The target is an RNase H-like HicB family nuclease from Glycomyces: MKAYTAIVGPKDGEWFPVEVPEVPGVFTQGRDLAEVEEMAREAVSLMTDIPIAEVAIRIEDHRYQAA

The starting binder is an antibody Fv: VH: EVQLVQSGAEVKKPGESLKISCKGSGYTFTSFWIGWVRQMPGKGLEWMGMIYPGESVTRYSPSFQGQVTISADKSITTAYLQWSSLKASDTAMYYCARLNNLYRGIYFDPWGQGTLVTVSS VL: DIVMTQTPLSSPVTLGQPASISCRSSQSLLVSKDSNGLSWLQQRPGQPPRLLIYKASNRASGVPDRFSGSGAGTDFTLKISRVEAEDVGVYYCMQLRRLPATFGGGTKVEIK

Structure prediction before any mutation:
């Protein structure tokens, strides 16, 4: 199982923006941290061809930090 | 509005090289993958590969690996599909499409208008 | 590679009547609890493909509500509740659960 970082930024509208820096072009979003993990796992699995069950997501929570 | 505008139709002979283009506008070009899809005459759709212009990273379908080159020039927001030596079997319509992996999931939208490539002796 | 099988190959329909198109994948397209990596595309005669449905059941912007998608896992359906003249064309399912992206063989909808 390979771990990836989901960097979660301040809310933009109803959504928290998400970036996975270890995989080029992986950006997504979520309305809460559970959805963020789900969406990040989906996007990583697609771009790497790693089965979704083998993708581990570590949340790096910046939701309330100054930009 | 987000648009992908492709270069015009091409008529070529076997053995010639060709580079067709897909110019993106209305969005941050370097932040989205652009894919290429082939449609042979009277046939369905085939994904050829895609590029992330921000870091010039490519992914190819195994069926097209080594057959074409996908590239981009981010300074003019343009992606390319290129053959070094065309074959008659390359006669097809070629589409570019943007991979949308922001809000609401992952899918191709929008699609370019298509570039018809005809290769005949 | 994930094989996508569409049925029927051709669907002649009377104007105003429903149409139903089936797509079956060789592997599960389930990405997450409520997410399947399946899209439906419409290609009108002489035009590029157009996104109709993403994630199996979500209509793209500007798509009329007579189009609906359903299904999960390996079995998916596109329905047109009342076919109109402008709905003539070829419909493709496409999976984007795993690379390479693959398409169904297409279903031609035509007015009889």
């Amino acid at each position: 199982m390979k771990a990836y970082t989901a960097i979660v930024g301040p809310k933009d509208g109803e959504w928290f923006p998400v970036e996975v820096p270890e995989v080029p072009g992986v950006f997504t979003q979520g309305r809460d941290l559970a959805e963020v993990e789900e969406m990040a796992r989906e996007a990583v699995s697609l771009m790497t061809d790693i089965p979704i069950a083998e993708v581990a997501i570590r949340i790096e929570d910046h939701r309330y930090q100054a930009a | 509005e987000v648009q992908l505008v492709q270069s015009g139709a091409e008529v070529k002979k076997p053995g010639e090289s060709l580079k067709i283009s897909c110019k993106g506008s209305g969005y941050t070009f370097t932040s989205f993958w652009i894919g290429w899809v082939r449609q042979m005459p009277g046939k369905g759709l085939e994904w050829m590969g895609m590029i992330y212009p921000g870091e010039s990273v490519t992914r190819y379908s195994p069926s097209f690996q080594g057959q074409v080159t996908i590239s981009a020039d981010k300074s003019i927001t343009t992606a390319y599909l290129q053959w070094s030596s065309l074959k008659a079997s390359d006669t097809a319509m070629y589409y570019c499409a943007r991979l949308n992996n922001l809000y609401r999931g992952i899918y191709f939208d929008p699609w370019g208008q298509g570039t018809l490539v005809t290769v005949s002796s | 590679d994930i094989v996508m099988t569409q049925t029927p190959l051709s669907s002649p329909v009377t104007l105003g009547q429903p149409a139903s198109i089936s797509c079956r994948s060789s592997q599960s397209l389930l990405v997450s609890k409520d997410s399947n990596g399946l899209s439906w595309l419409q290609q009108r005669p002489g035009q590029p493909p157009r996104l109709l449905i993403y994630k199996a059941s979500n209509r793209a912007s500007g798509v009329p509500d007579r189009f609906s998608g359903s299904g999960a896992g390996t079995d998916f359906t596109l329905k047109i509740s009342r076919v109109e003249a402008e709905d003539v064309g070829v419909y493709y399912c496409m999976q984007l659960r795993r690379l390479p992206a693959t398409f169904g063989g297409g279903t031609k909808v035509e007015i009889k």

All structures and binding outcomes described here come from computation, not from measurement. Numbering runs sequentially along each chain and follows no antibody scheme. Binder residues carry the prefix VH or VL, and residues without a prefix belong to the target.

The site has two neighboring surfaces. One is helical, with the nonpolar M39, A43, L46 and M47 lying among acidic residues such as E42. The other is formed by strands bearing F27, T28 and Q29, with W15 in a nearby loop. In the starting model, VH W33 and VH M50 rest on M47, VH Y52 lies against F27, and CDR-H3 reaches both surfaces. VL L96 and VL L99 meet the helix at L46.

In trial 1, VH Y103T is expected to leave affinity for the target about where it was. The tyrosine, in CDR-H3, lies against W15 and Q29, whereas the threonine touches E35 and hydrogen-bonds to it through its own backbone. One set of contacts seems to compensate for the other, and the starting design remains the running best.

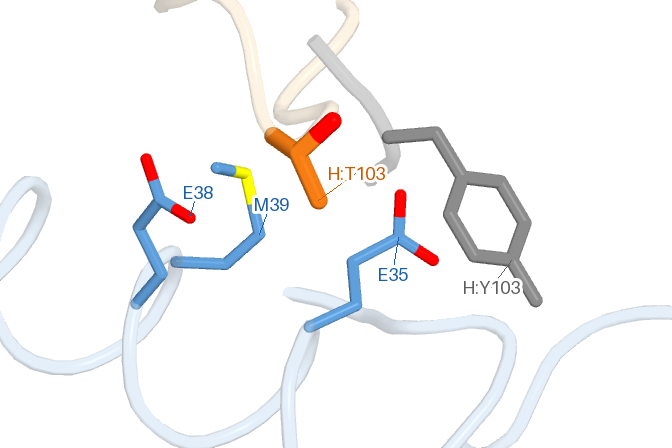
VH Y103T near E35, E38 and M39, with the old binder laid onto the new pose, the old side chain gray, the new one orange and target residues blue. Dashes in these pictures mark polar contacts in a single prediction; the description keeps to bonds found in a majority of the models.

Trial 2 applies VH R104K, which yields a predicted binder roughly equivalent to the running best. Neither side chain makes a lasting contact with the target from this CDR-H3 position, and both are positively charged, so the exchange probably alters little. Arginine stays.

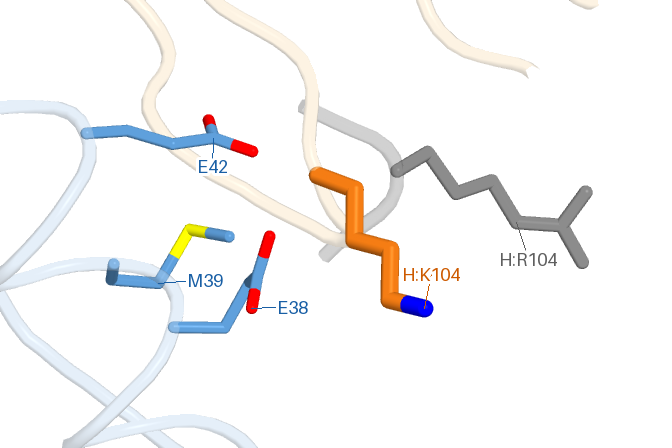
VH R104K near E38, M39 and E42, with the old binder laid onto the new pose.

With VH S31K, in trial 3, the modelled hold on the target tightens. The serine in CDR-H1 only grazes F27 and the lysine has no steady partner, so contacts at this position do not explain the result. Elsewhere, VH N101 gains a hydrogen bond to the F27 backbone and VH Y103 meets E35, while VL V31 leaves I52. The benefit may therefore be indirect. This variant becomes the running best.

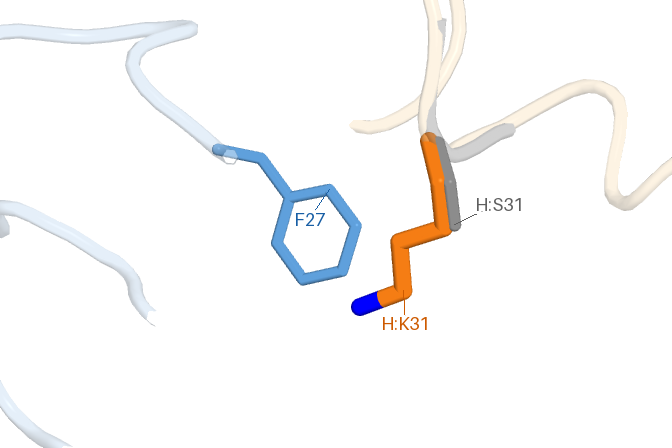
VH S31K near F27, with the old binder laid onto the new pose.

In trial 4, VH K31V together with VH W33I is a large predicted loss for binding. In the running best, VH K31 has no stable contact, but VH W33 packs against G25 and M47 and hydrogen-bonds to the G25 backbone. The variant cannot be placed on the target with confidence. Losing the broad indole ring is a plausible cause, although this trial does not separate the two mutations. The pair is set aside.

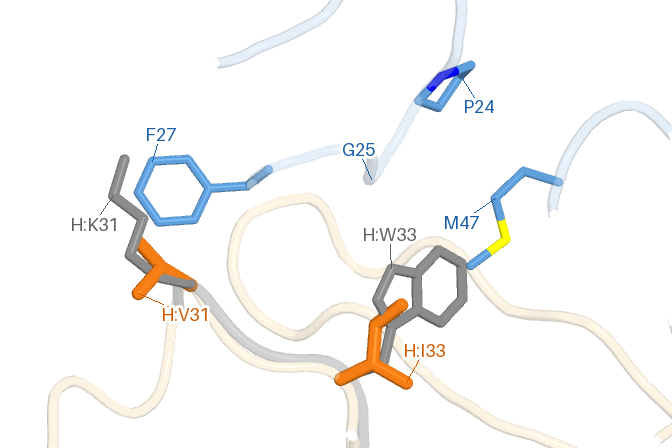
VH K31V and VH W33I near P24, G25, F27 and M47, with the variant laid onto the earlier design's pose.

Trial 5 combines VH K31V with VH Y103K, and per the model the pair probably boosts affinity. Where lysine had no partner, VH V31 nestles against W15, P17 and Q29, and its backbone hydrogen-bonds to Q29. A compact nonpolar side chain is a natural match for tryptophan and proline rings. VH K103 gives up the tyrosine's packing on W15 and E35 and only brushes M39 and E42.

The binder also shifts on the target. VH T28 and VH T30 form hydrogen bonds with D12, while VH W33 loses its packing on G25 and VH N101 its hydrogen bonds to the target's F27 and T28. Neither mutation can take sole credit, but the tolerance of valine here points to VH W33I as the likelier problem in trial 4. Both mutations pass into the running best.

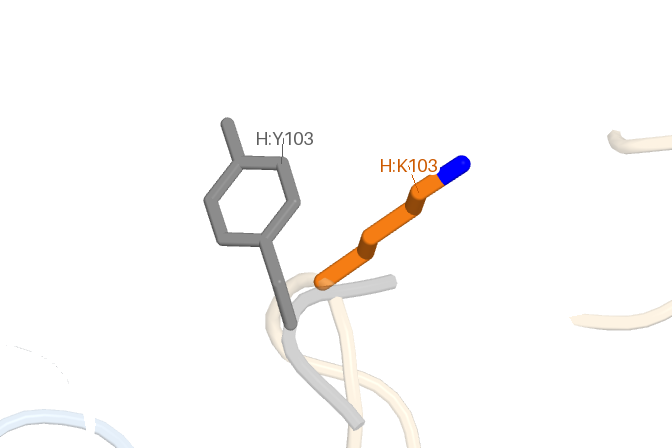
VH Y103K, with the old binder laid onto the new pose and no target residue close enough to be drawn.

In trial 6, VH V31T with VL R97S is expected to lower affinity sharply. Threonine resembles valine in shape but would bring a hydroxyl to the patch formed by W15, P17 and Q29. In CDR-L3, VL R97 forms a salt bridge with D49 and hydrogen bonds with S45 and the D49 backbone, and serine has neither its charge nor its reach. No reliable pose emerges, and either mutation or both could be responsible. Neither is kept.

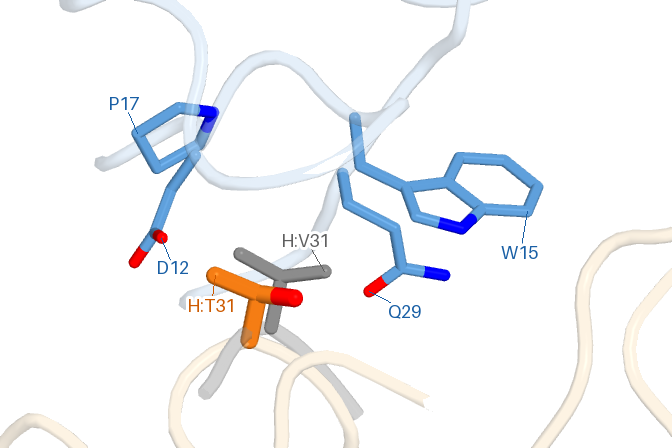
VH V31T with D12, W15, P17 and Q29.

VH Y52S, applied in trial 7, yields a far looser binder in the prediction. This CDR-H2 tyrosine lies across the target's F27 and T28 and hydrogen-bonds to the backbone of the latter. Serine retains a hydroxyl, but is probably too short to supply either interaction, and the model finds no convincing placement for the variant. The running best stands.

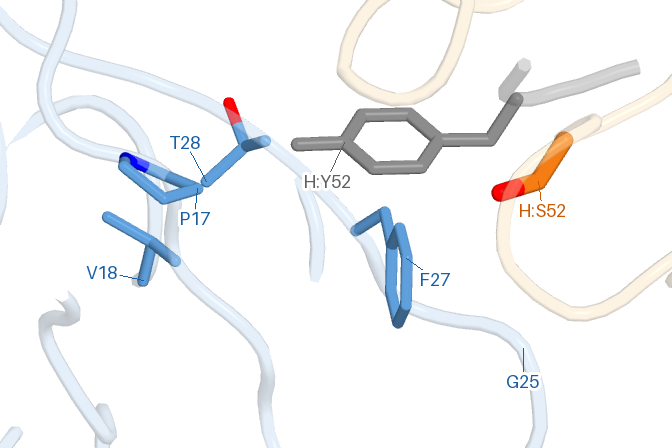
VH Y52S with P17, V18, G25, F27 and T28 of the target.

With VH Y52Q and VL L99Y, in trial 8, the computed hold loosens greatly. Glutamine can form hydrogen bonds but offers no aromatic face to F27. VL L99 sits against L46 and M47, where a larger, more polar tyrosine may fit poorly. The new contacts are too uncertain to read, so the loss cannot be divided between the mutations, and both are dropped.

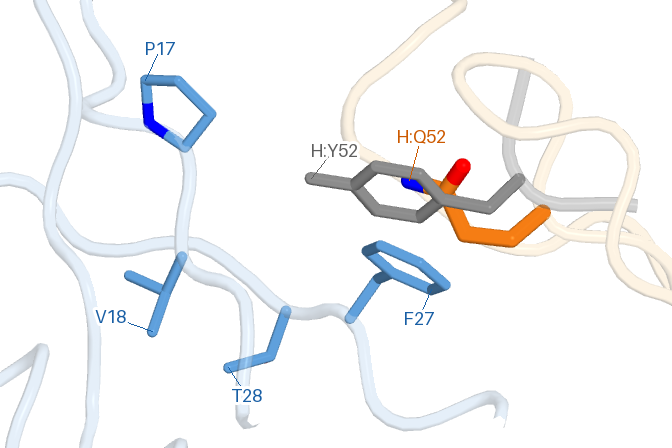
VH Y52Q with P17, V18, F27 and T28 of the target.

In trial 9, VH Y52A is a large loss for predicted binding. Alanine removes both the ring and the hydroxyl from beside the target strand, and again no trustworthy pose results. Since a small polar residue and a small nonpolar one fare alike, the tyrosine's size and packing appear to matter. It is retained.

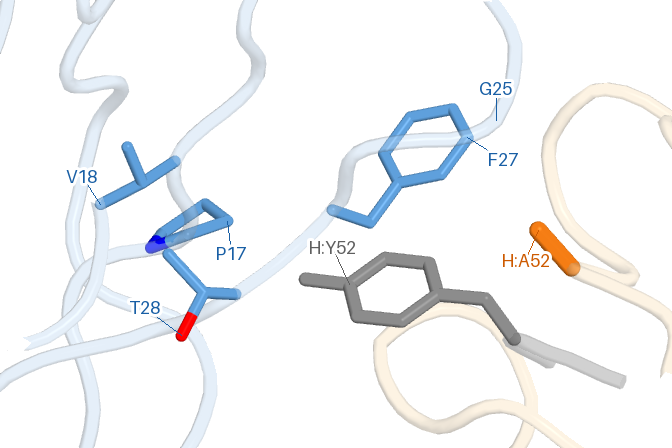
VH Y52A with P17, V18, G25, F27 and T28 of the target.

Trial 10 makes VH E55L, which per the model probably lowers affinity by a wide margin. Glutamate and leucine both lean on F27 from CDR-H2, so the contacts leave the loss unexplained. The carboxylate may help through solvation or loop conformation, and it stays. A more hydrophobic residue is not automatically a better neighbor for an aromatic ring.

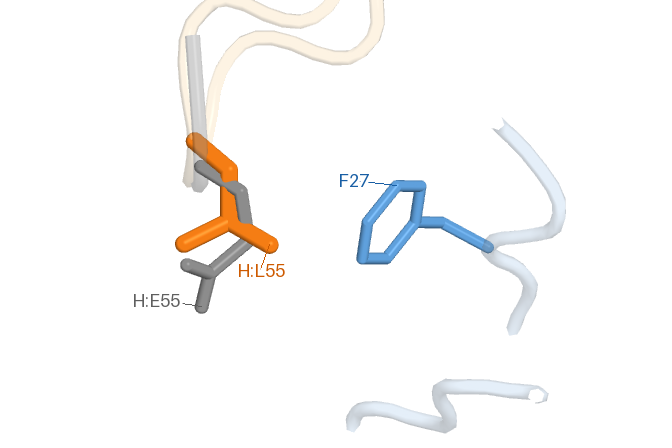
VH E55L with F27.

In trial 11, VH T28Q with VH Y52H is expected to lower affinity severely. VH T28 touches D12 and hydrogen-bonds to its backbone, an arrangement that the longer glutamine might disturb. Histidine is aromatic, but smaller and more polar than the tyrosine that covers F27. The variant has no dependable pose and is not kept. The earlier replacements of VH Y52 make that mutation a suspect, while the effect of VH T28Q alone is unknown.

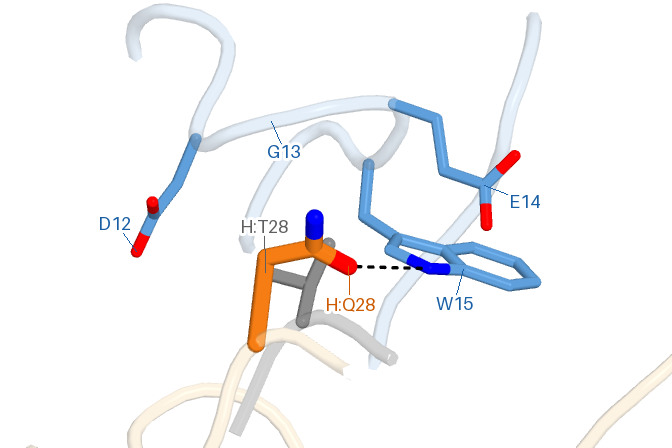
VH T28Q with D12, G13, E14 and W15.

Trial 12 applies VH F32Q and yields what is predicted to be a looser binder. The CDR-H1 phenylalanine presses against W15 and Q29, whereas glutamine hardly reaches them. VH T28 also loses its hydrogen bond to the D12 backbone, and VH I106 its contact with L46. The ring may thus help seat the binder beyond its immediate neighbors, and it remains in the running best.

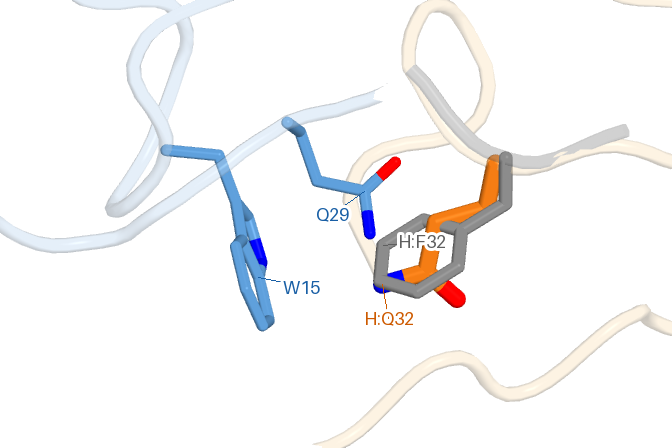
VH F32Q with W15 and Q29.

With VH F32L, in trial 13, the modelled hold loosens. Leucine preserves the packing against Q29 but not against W15. Taken with the glutamine result, this suggests that hydrophobicity alone is insufficient and that a flat ring suits the target's tryptophan better. Phenylalanine stays.

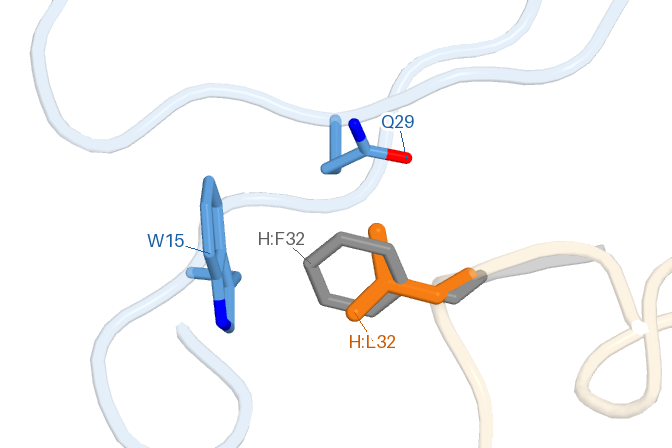
VH F32L with W15 and Q29.

In trial 14, VH I106W is a large predicted gain for binding. The CDR-H3 isoleucine touches only L46. Tryptophan spreads across M39, E42, A43 and L46 and hydrogen-bonds to the E42 backbone. Residues three or four apart share a face of a helix, and the indole probably succeeds by covering successive turns while offering a hydrogen-bond donor. In addition, VH W33 gains packing on M47 and VH N101 moves its hydrogen bond from the target's T28 to E42, although the VH G105 backbone loses its bond to E42. The variant becomes the running best.

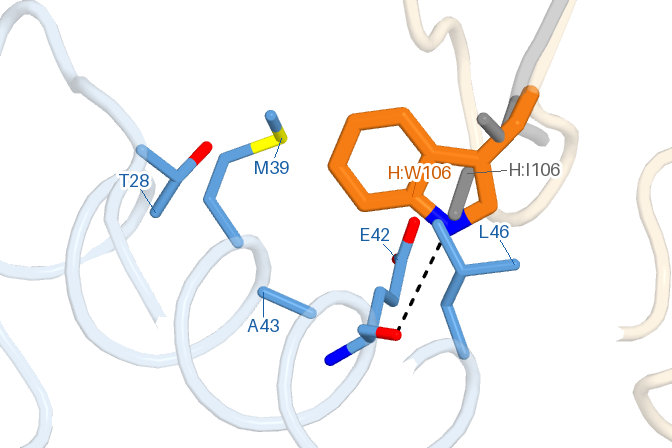
VH I106W with T28, M39, E42, A43 and L46 of the target.

Trial 15 makes VH N101F, which per the model probably lowers affinity a great deal. The CDR-H3 asparagine rests on M39 and hydrogen-bonds to E42. Phenylalanine instead settles on A43 and L46, and VH W106 loses its packing on M39 and A43, despite gaining a hydrogen bond to E42. The two large rings appear to compete for one surface. Asparagine is retained.

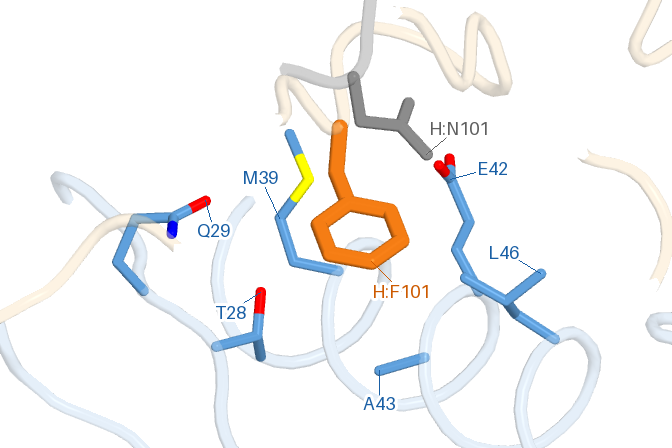
VH N101F with T28, Q29, M39, E42, A43 and L46 of the target.

In trial 16, VH K103Y is expected to lower affinity for the target. The lysine only skims E42, while the restored tyrosine packs against E35, so direct contact does not account for the preference. One possibility is that a positive charge benefits from the acidic E35, E38 and E42 without forming a fixed salt bridge. This reversal isolates one mutation from trial 5 and supports keeping lysine, at least in the present background.

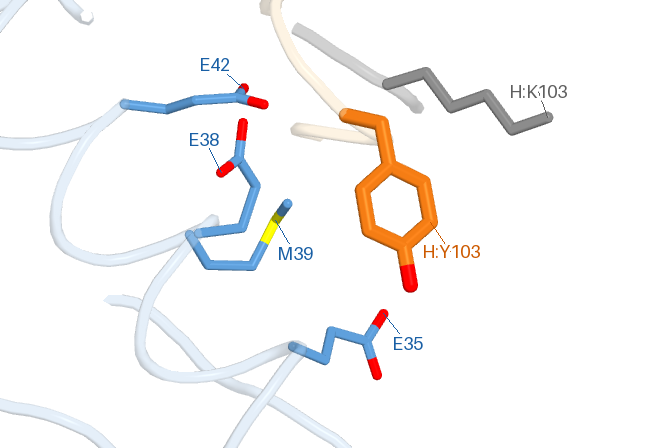
VH K103Y with E35, E38, M39 and E42.

The best design overall is that of trial 14, which differs from the start by VH S31V, VH Y103K and VH I106W. It is predicted to bind far better than the starting Fv, and its interface is modelled with confidence.

Its sequence is: VH: EVQLVQSGAEVKKPGESLKISCKGSGYTFTVFWIGWVRQMPGKGLEWMGMIYPGESVTRYSPSFQGQVTISADKSITTAYLQWSSLKASDTAMYYCARLNNLKRGWYFDPWGQGTLVTVSS VL: DIVMTQTPLSSPVTLGQPASISCRSSQSLLVSKDSNGLSWLQQRPGQPPRLLIYKASNRASGVPDRFSGSGAGTDFTLKISRVEAEDVGVYYCMQLRRLPATFGGGTKVEIK

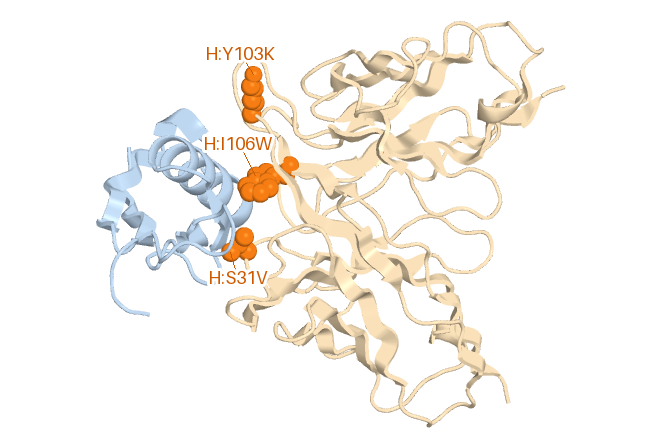
The whole final complex, with the target pale blue, the binder pale orange and the side chains that differ from the start as orange spheres.

The predictions favor a binder that covers both surfaces of this site. On the helix, they favor a broad tryptophan at VH 106, accompanied by a small polar asparagine at VH 101 and by lysine over tyrosine at VH 103. On the strands and adjoining loop, they favor tyrosine at VH 52 against the target's F27 and T28, glutamate over leucine at VH 55, and phenylalanine at VH 32 against W15 and Q29. Valine at VH 31, tryptophan at VH 33, threonine at VH 28, arginine at VL 97 and leucine at VL 99 also carry contacts, although their value is inferred only from paired mutations. The changes to avoid are shrinking the aromatic residues at the interface, assuming that a hydrophobic side chain will improve on a polar one, and placing a second large ring where VH W106 already covers the helix.